User: The target is NADH-quinone oxidoreductase.

Target sequence: MNTDEILKNIKDAFVSDVIDILKKSETRVIISIKPSSLLQIAEYVFKKLEFRFIIATANHTKKGFEILYHFSKDEIGLIANLHVVLPVEKPEIESLSNMFSATNWIEREMHELYGIVFKNHPEPKKLISEGNWAEGVYPYRREFK

Starting binder: SQFEKEITEYSRILGYSDKQIKTIIQIIKDADEDLEEPGEAMKNFLVMFRRLAEEALAKRANQ

In silico complex, binder last:
Amino acid sequence: MNTDEILKNIKDAFVSDVIDILKKSETRVIISIKPSSLLQIAEYVFKKLEFRFIIATANHTKKGFEILYHFSKDEIGLIANLHVVLPVEKPEIESLSNMFSATNWIEREMHELYGIVFKNHPEPKKLISEGNWAEGVYPYRREFK
Amino acid sequence: SQFEKEITEYSRILGYSDKQIKTIIQIIKDADEDLEEPGEAMKNFLVMFRRLAEEALAKRANQ
Repeated sequence: MNTDEILKNIKDAFVSDVIDILKKSETRVIISIKPSSLLQIAEYVFKKLEFRFIIATANHTKKGFEILYHFSKDEIGLIANLHVVLPVEKPEIESLSNMFSATNWIEREMHELYGIVFKNHPEPKKLISEGNWAEGVYPYRREFK
Repeated sequence: SQFEKEITEYSRILGYSDKQIKTIIQIIKDADEDLEEPGEAMKNFLVMFRRLAEEALAKRANQ
């Protein structure tokens, strides 16, 4: 499968859950999805399309909390980025940590820094709790900067 | 660049190969362009990756 065939495959499989697809190049694509569909789309990308999970990145932007989940299909050099936007007032999403152990630490860092709630996360405790900020203070939110 | 040196250092601590590190660096640079606020994603991710590497080193020292 080439890049265009992969994008069509994902779009056809998740017609109502894919919000937008941006093909940045033959090797880099962004697939914006409904947050509620993250677990099933990530599972499809991992198991059916044989991508591997690399890493996740996040930021608090004017749109809300944005997360990119970076997957690689190494045989064609394609990075597929699953993109979700979470509302500031209820920033919740399913944890991927039961599927990808690498997300365990990343999700705990995002929780500590942004206050994003990762539902069903196996280790809900803060990883880095120095007592440098009060309970409920999330230093990487826009208002804290 | 300084950013690439730091990400490389932290990634090696976390057990990534040199090939994986190149991929990670490119992913972070691209994410910085793709999010609404350029420059912020790189800084935030560097802090996150540093904390992950420091935790991994602390766990090794306690074992």

All structures and binding effects here are computed predictions, not experimental measurements.

The first candidate combines N44M, E55A and A56G in the binder's third helix. Asn44 hydrogen-bonds to target Asn59 and Tyr114 and rests against Tyr140. Binder Glu55 grazes target Trp105, while binder Ala56 has no steady contact. Would these mutations be worth keeping?

Model: Not especially; predicted binding barely changes, so the starting binder remains the parent sequence. Met44 trades the hydrogen bonds for packing against target Thr57, Ala58 and Tyr114, perhaps an even exchange. The other new residues make no lasting contact.

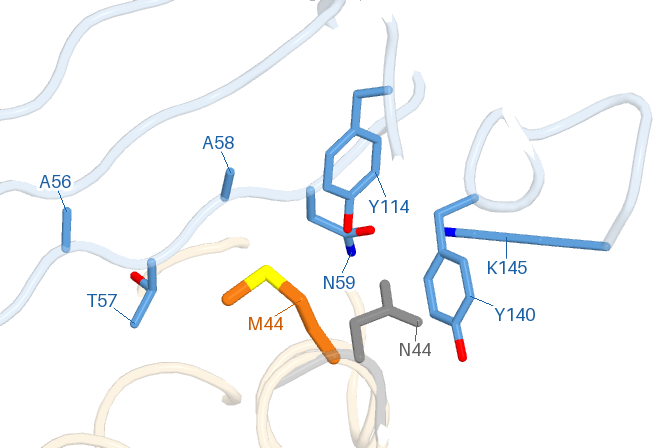
N44M near target Thr57, Asn59 and Tyr114, with the old side chain gray, the new one orange and target residues blue. Throughout, dashed lines are the polar contacts of just the one model drawn; only those that persist from model to model count as bonds in the text.

User: Binder Phe45, in the third helix, lies against target Ile55 and Thr57. Should F45M be considered a gain-of-binding variant?

Model: Yes, it is predicted to gain a great deal, and it becomes the parent sequence. Met45 meets the same residues, so its flexible chain may fit this strand surface better than a rigid ring.

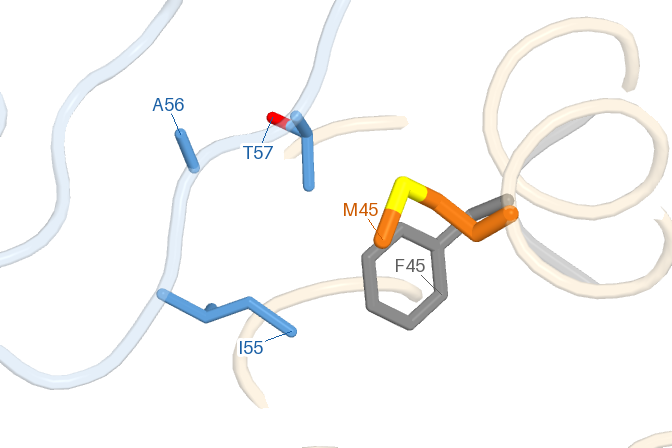
F45M beside target Ile55, Ala56 and Thr57.

User: In the second helix, Thr23 skims target Ile54, and Ile27 contacts target Ile54 and His70. In the third, Leu52 meets target Trp105. How should T23I with I27Q and L52I rank against the parent sequence?

Model: Far below it in predicted binding. No reliable pose emerges, so there are no new contacts to read. Polar glutamine may suit the Ile54 patch poorly, but no mutation can be singled out.

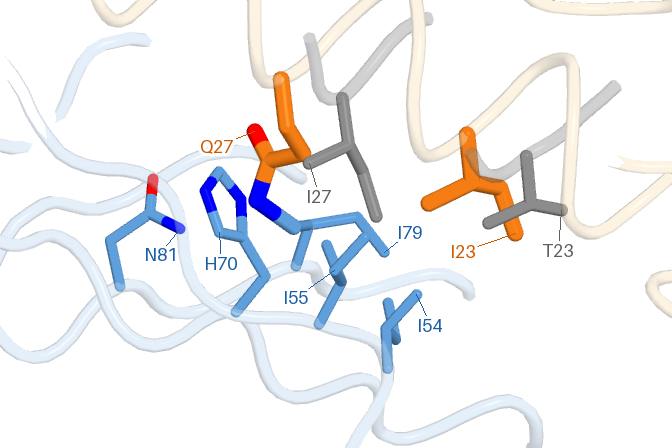
I27Q and T23I near target Ile54, Ile55 and His70.

User: Binder Asp30 forms a salt bridge with target Arg28, loop residue Leu35 sits against target Glu66 and Leu68, and Phe49 touches target Ile55. What do D30P, L35H and F49I together do to the interaction?

Model: They are predicted to loosen it severely, leaving no trustworthy pose. Proline removes the charge and could distort the second helix, while the other mutations may spoil nonpolar packing.

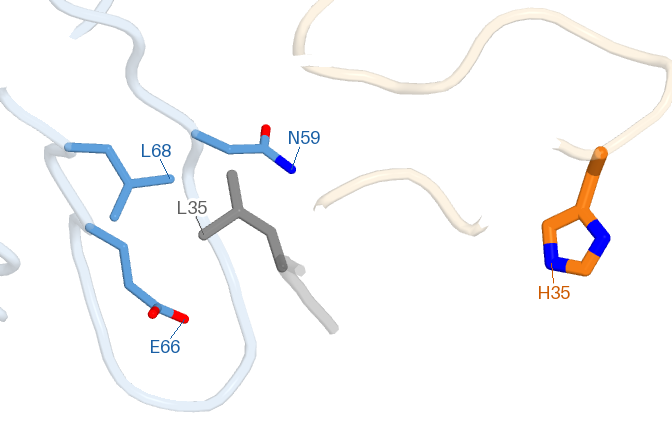
L35H, overlaid on the parent sequence's pose, near target Asn59, Glu66 and Leu68.

User: Binder Asp30 pairs with target Arg28, Met45 covers target Ile55 and Thr57, and Leu52 meets target Trp105. What is the combined impact of D30I, M45I and L52K on binding strength?

Model: Predicted strength decreases sharply, and the binder's placement is uncertain. A lost salt bridge, branching at position 45 or a charge beside the tryptophan could each contribute.

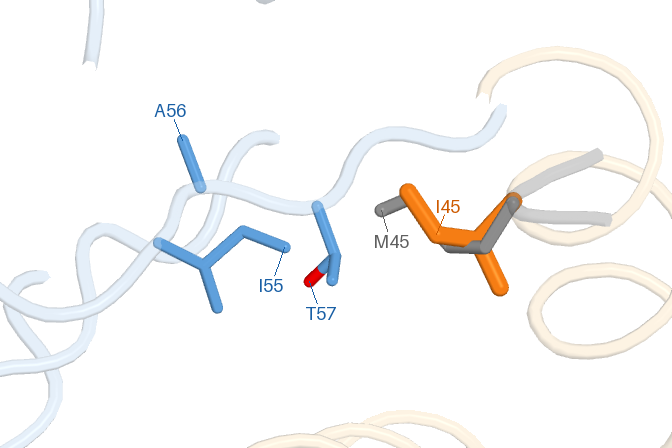
M45I beside target Ile55, Ala56 and Thr57.

User: Binder Ile27 rests on target Ile54 and His70. If I27A alone were adopted, would it be worth keeping?

Model: No, predicted binding declines. Ala27 still reaches His70 but loses Ile54, probably leaving a gap. New contacts from binder Tyr16 to target Trp105 and binder Thr23 to target Ile54 apparently do not compensate.

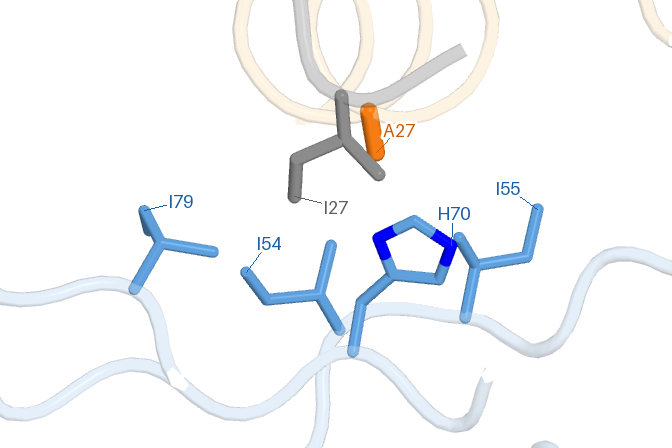
I27A near target Ile54, His70 and Ile79.

User: Binder Glu33 brushes target Arg28, loop residue Glu36 touches target Lys63, and Arg51 forms salt bridges with target Glu109 and Glu112. Does combining E33A, E36P and R51K gain binding?

Model: No, it is predicted to lose heavily, with no dependable pose. Proline might force the loop into an unsuitable shape, though its effect is not isolated.

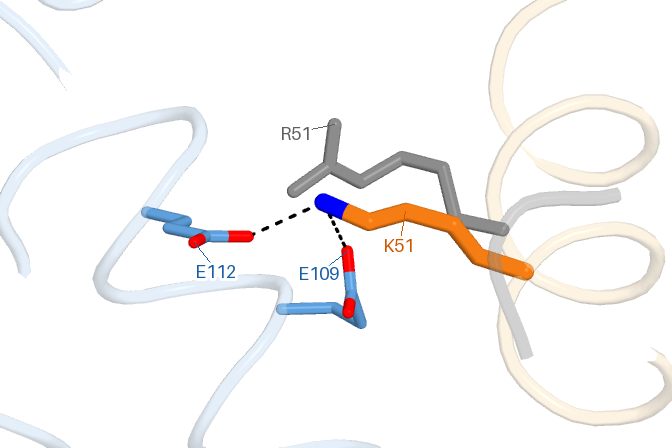
R51K beside target Glu109 and Glu112.

User: Glu40, in the binder's third helix, leans on target Asn59. Where does E40D rank against the parent sequence?

Model: Below it in predicted binding. Asp40 still touches Asn59, but that residue's hydrogen bond with binder Asn44 gives way to a backbone hydrogen bond with binder Glu37. Since the charge is unchanged, shorter reach may be responsible.

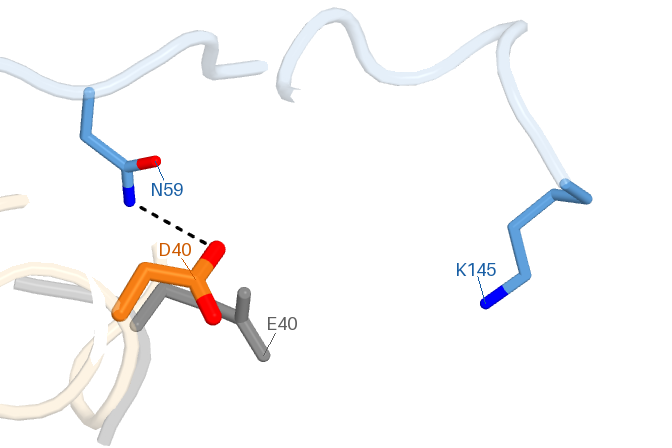
E40D near target Asn59 and Lys145.

User: Neighboring Ala41 only just reaches target Asn59. Say what A41V does to the interaction.

Model: It tightens the modelled interaction and joins F45M in the parent sequence. Val41 nestles against target Thr57 and Asn59, and binder Leu35 and Glu37 also settle onto Asn59. Filling a small space seems to outweigh losing binder Asn44's hydrogen bond there.

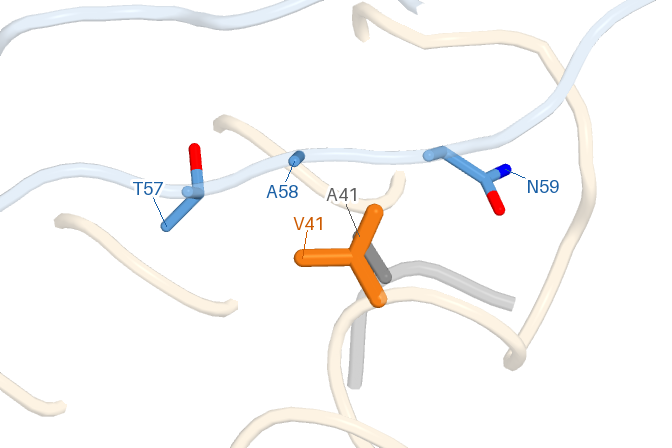
A41V beside target Thr57, Ala58 and Asn59.

User: The binder's own Ala58, late in the third helix, has no stable target contact. How does A58G affect binding strength?

Model: Predicted strength decreases greatly. Gly58 has no stable contact either, so the contacts do not explain this. Glycine's flexibility may destabilize the helix.

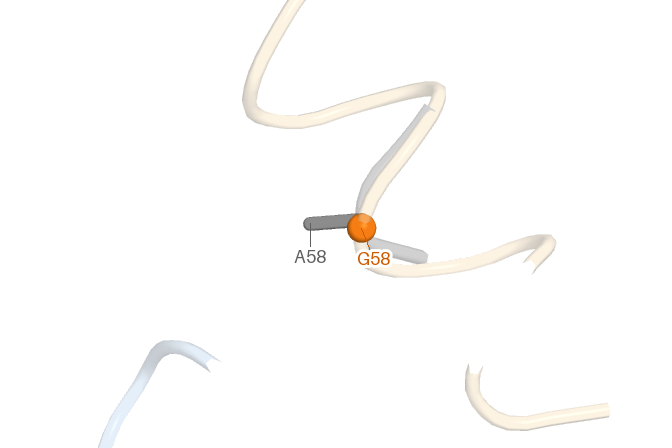
A58G, with the old binder overlaid on the new pose and no target residue close enough to draw.

User: Asp34, in the binder's second helix, forms salt bridges with target Lys24 and Arg28 and touches Ile30. Would D34W be worth adopting?

Model: Not especially; computed binding hardly moves, and Asp34 stays. Trp34 spreads over target Lys24, Arg28, Ile30 and Asn81, so broader packing may offset the lost charge pairing.

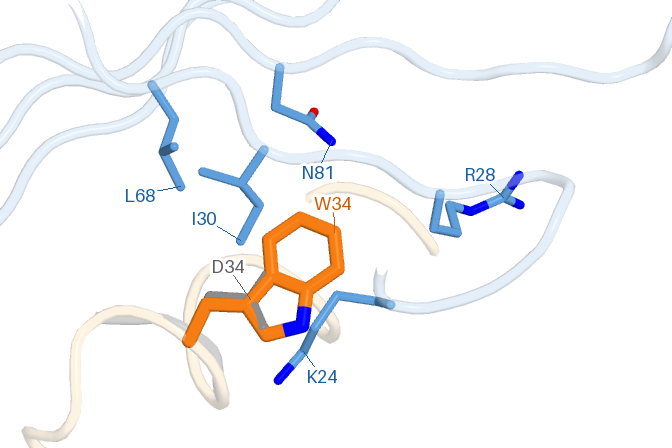
D34W among target Lys24, Arg28, Ile30 and Asn81.

User: Phe49, in the binder's third helix, now contacts target Ile55 and Trp105. Is F49V a gain-of-binding variant?

Model: No, it brings a large predicted loss. Val49 makes no steady contact with the target, suggesting that this hydrophobic patch needs a side chain with more reach.

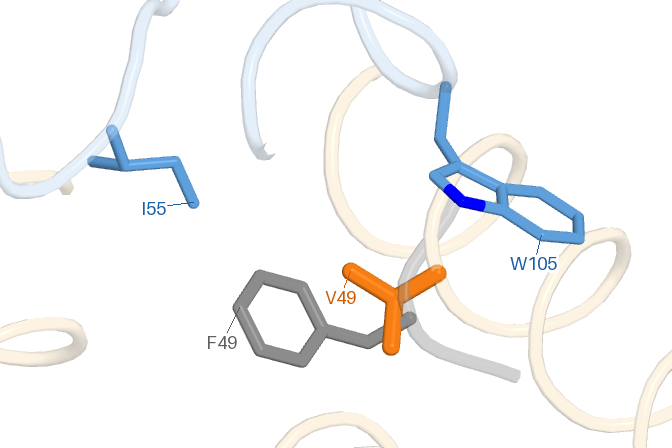
F49V near target Ile55 and Trp105.

User: Binder Glu55 now forms a salt bridge with target Arg108. How should E55R rank?

Model: Level with the parent sequence in predicted binding, so it is not kept. Arg55 pairs with target Glu109 but sits near the positive Arg108, and attraction and repulsion may roughly balance.

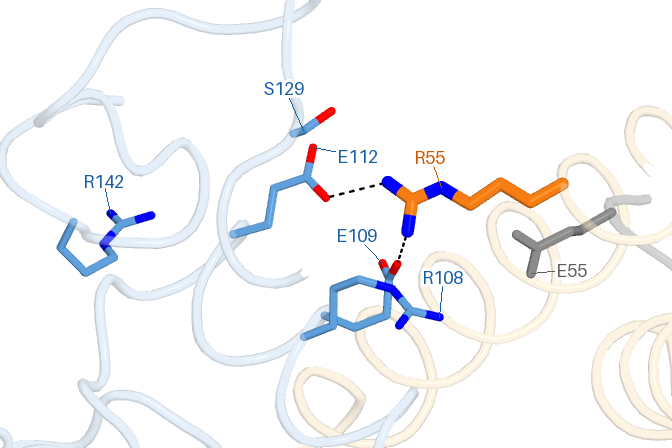
E55R near target Arg108, Glu109 and Glu112.

User: Binder Thr23 and Glu36 currently lack steady contacts, while Ile27 rests on target Ile54 and His70. What do T23D, I27A and E36G together do to the interaction?

Model: They are predicted to tighten it, and all enter the parent sequence. The binder shifts: Asp23 forms a salt bridge with target Arg52 and touches Ile54, Ala27 retains target His70, and Gly36 skims target Asn59 and Thr61. Binder Ile24 gains target Ile55, and Leu35 gains a backbone hydrogen bond to target Asn59.

Since I27A alone is unfavorable in an earlier parent sequence, context seems to matter. The new charge pair or a more flexible loop could help, but neither is tested alone.

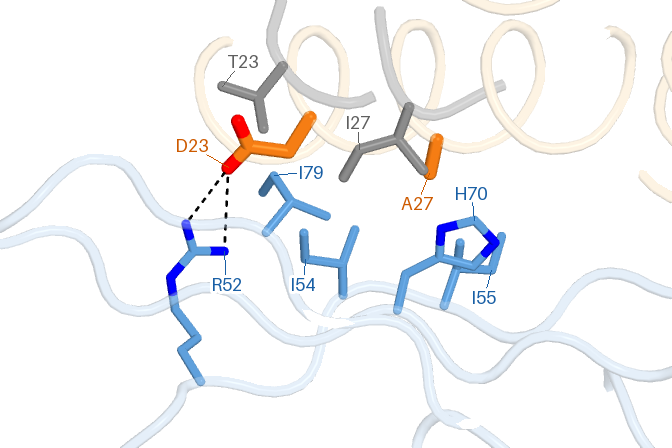
I27A and T23D near target Arg52, Ile54 and His70.

User: In this pose, binder Val41 contacts only target Asn59. Identify the impact of V41L on binding strength.

Model: Predicted strength decreases. Leu41 still meets Asn59, but binder Leu35 stops packing there, so the larger side chain may crowd the loop.

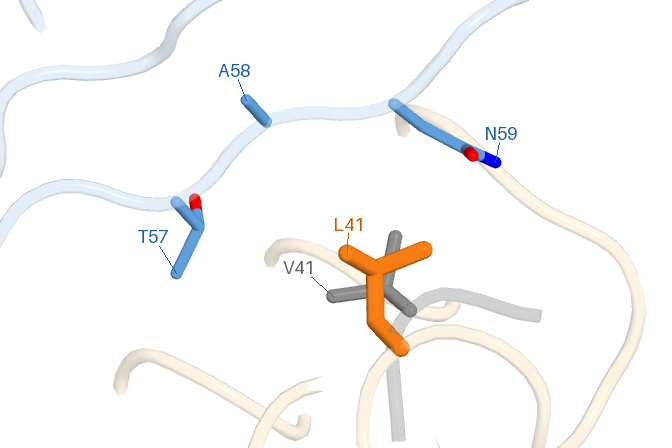
V41L beside target Thr57, Ala58 and Asn59.

User: Binder Asp23 pairs with target Arg52 and touches Ile54. Would D23E be worth keeping?

Model: Not especially; expected binding is much the same, so Asp23 stays. Glu23 preserves the salt bridge, which may be what matters most, though it loses Ile54 and approaches the target's negative Asp74.

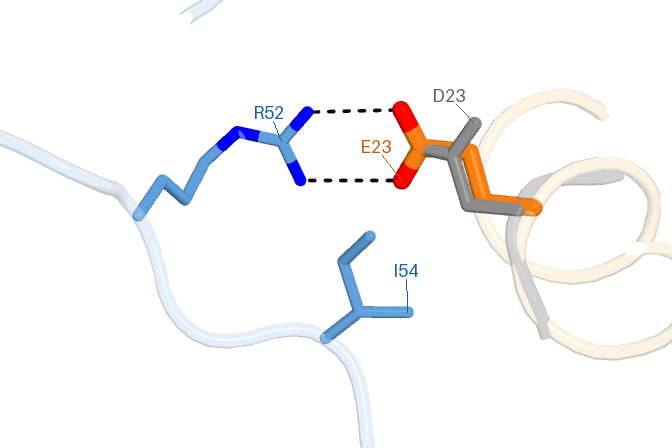
D23E near target Arg52 and Ile54.

User: Binder Ile24 touches target Ile55, Glu40 hydrogen-bonds to target Asn59 and pairs with Arg142, and Arg51 pairs with target Glu109. Should I24F with E40S and R51K count as a gain?

Model: No, the predicted effect is neutral, and the parent sequence stands. Phe24 covers target Ile54 and Ile55, Ser40 keeps the hydrogen bond but loses the salt bridge, and Lys51 pairs with target Glu109 and Glu112. Gains and losses may cancel.

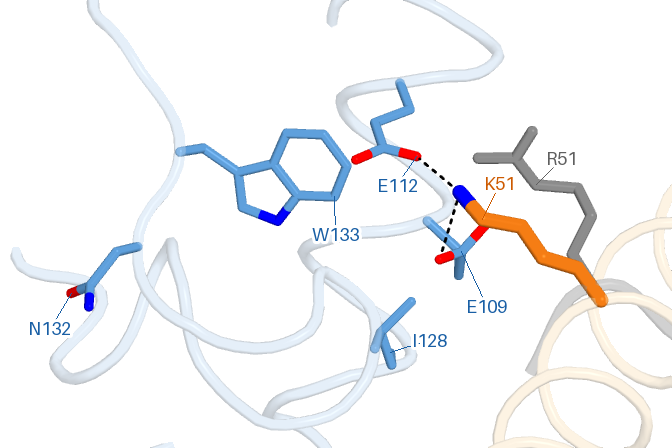
R51K near target Glu109, Glu112 and Trp133.

User: Which candidate is best overall, and what does this target want from a binder?

Model: The best carries T23D, I27A, E36G, A41V and F45M. Its predicted binding is far better than the starting binder's, and its interface is modelled with confidence.

Final sequence: SQFEKEITEYSRILGYSDKQIKDIIQAIKDADEDLGEPGEVMKNMLVMFRRLAEEALAKRANQ

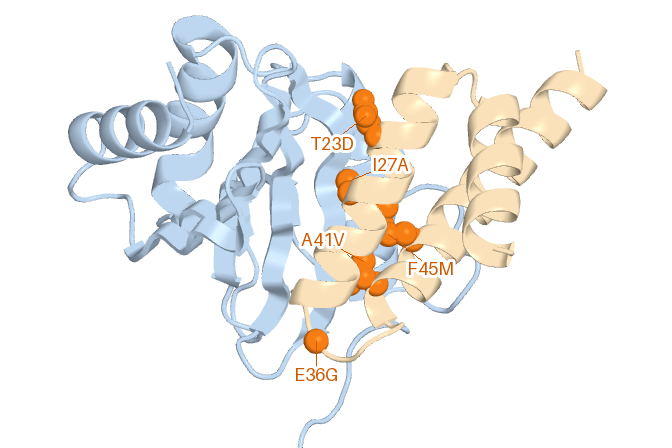
The whole final complex, with the target pale blue, the binder pale orange and side chains that differ from the start as orange spheres.

The predictions favor a closely fitted nonpolar face on the binder's third helix: flexible Met45 on target Thr57, large Phe49 on target Ile55 and Trp105, and Val41, rather than alanine or leucine, on target Asn59. Binder Leu35, Met48 and Leu52 extend the packing, though none is tested alone.

Around this face, the favored design matches charges. Binder Asp23 meets target Arg52, Asp30 and Asp34 face the target's Lys24 and Arg28 patch, Glu40 reaches target Arg142, and Arg51 meets target Glu109. There is some latitude: position 23 accepts either acid, 34 accepts tryptophan, and 55 tolerates charge reversal.

The predictions argue against shrinking Phe49, shortening Glu40 to aspartate, or placing glycine at helical position 58. Prolines at 30 and 36 are suspect, though seen only in combinations, and alanine at 27 is favored only in the candidate that also carries Asp23 and Gly36.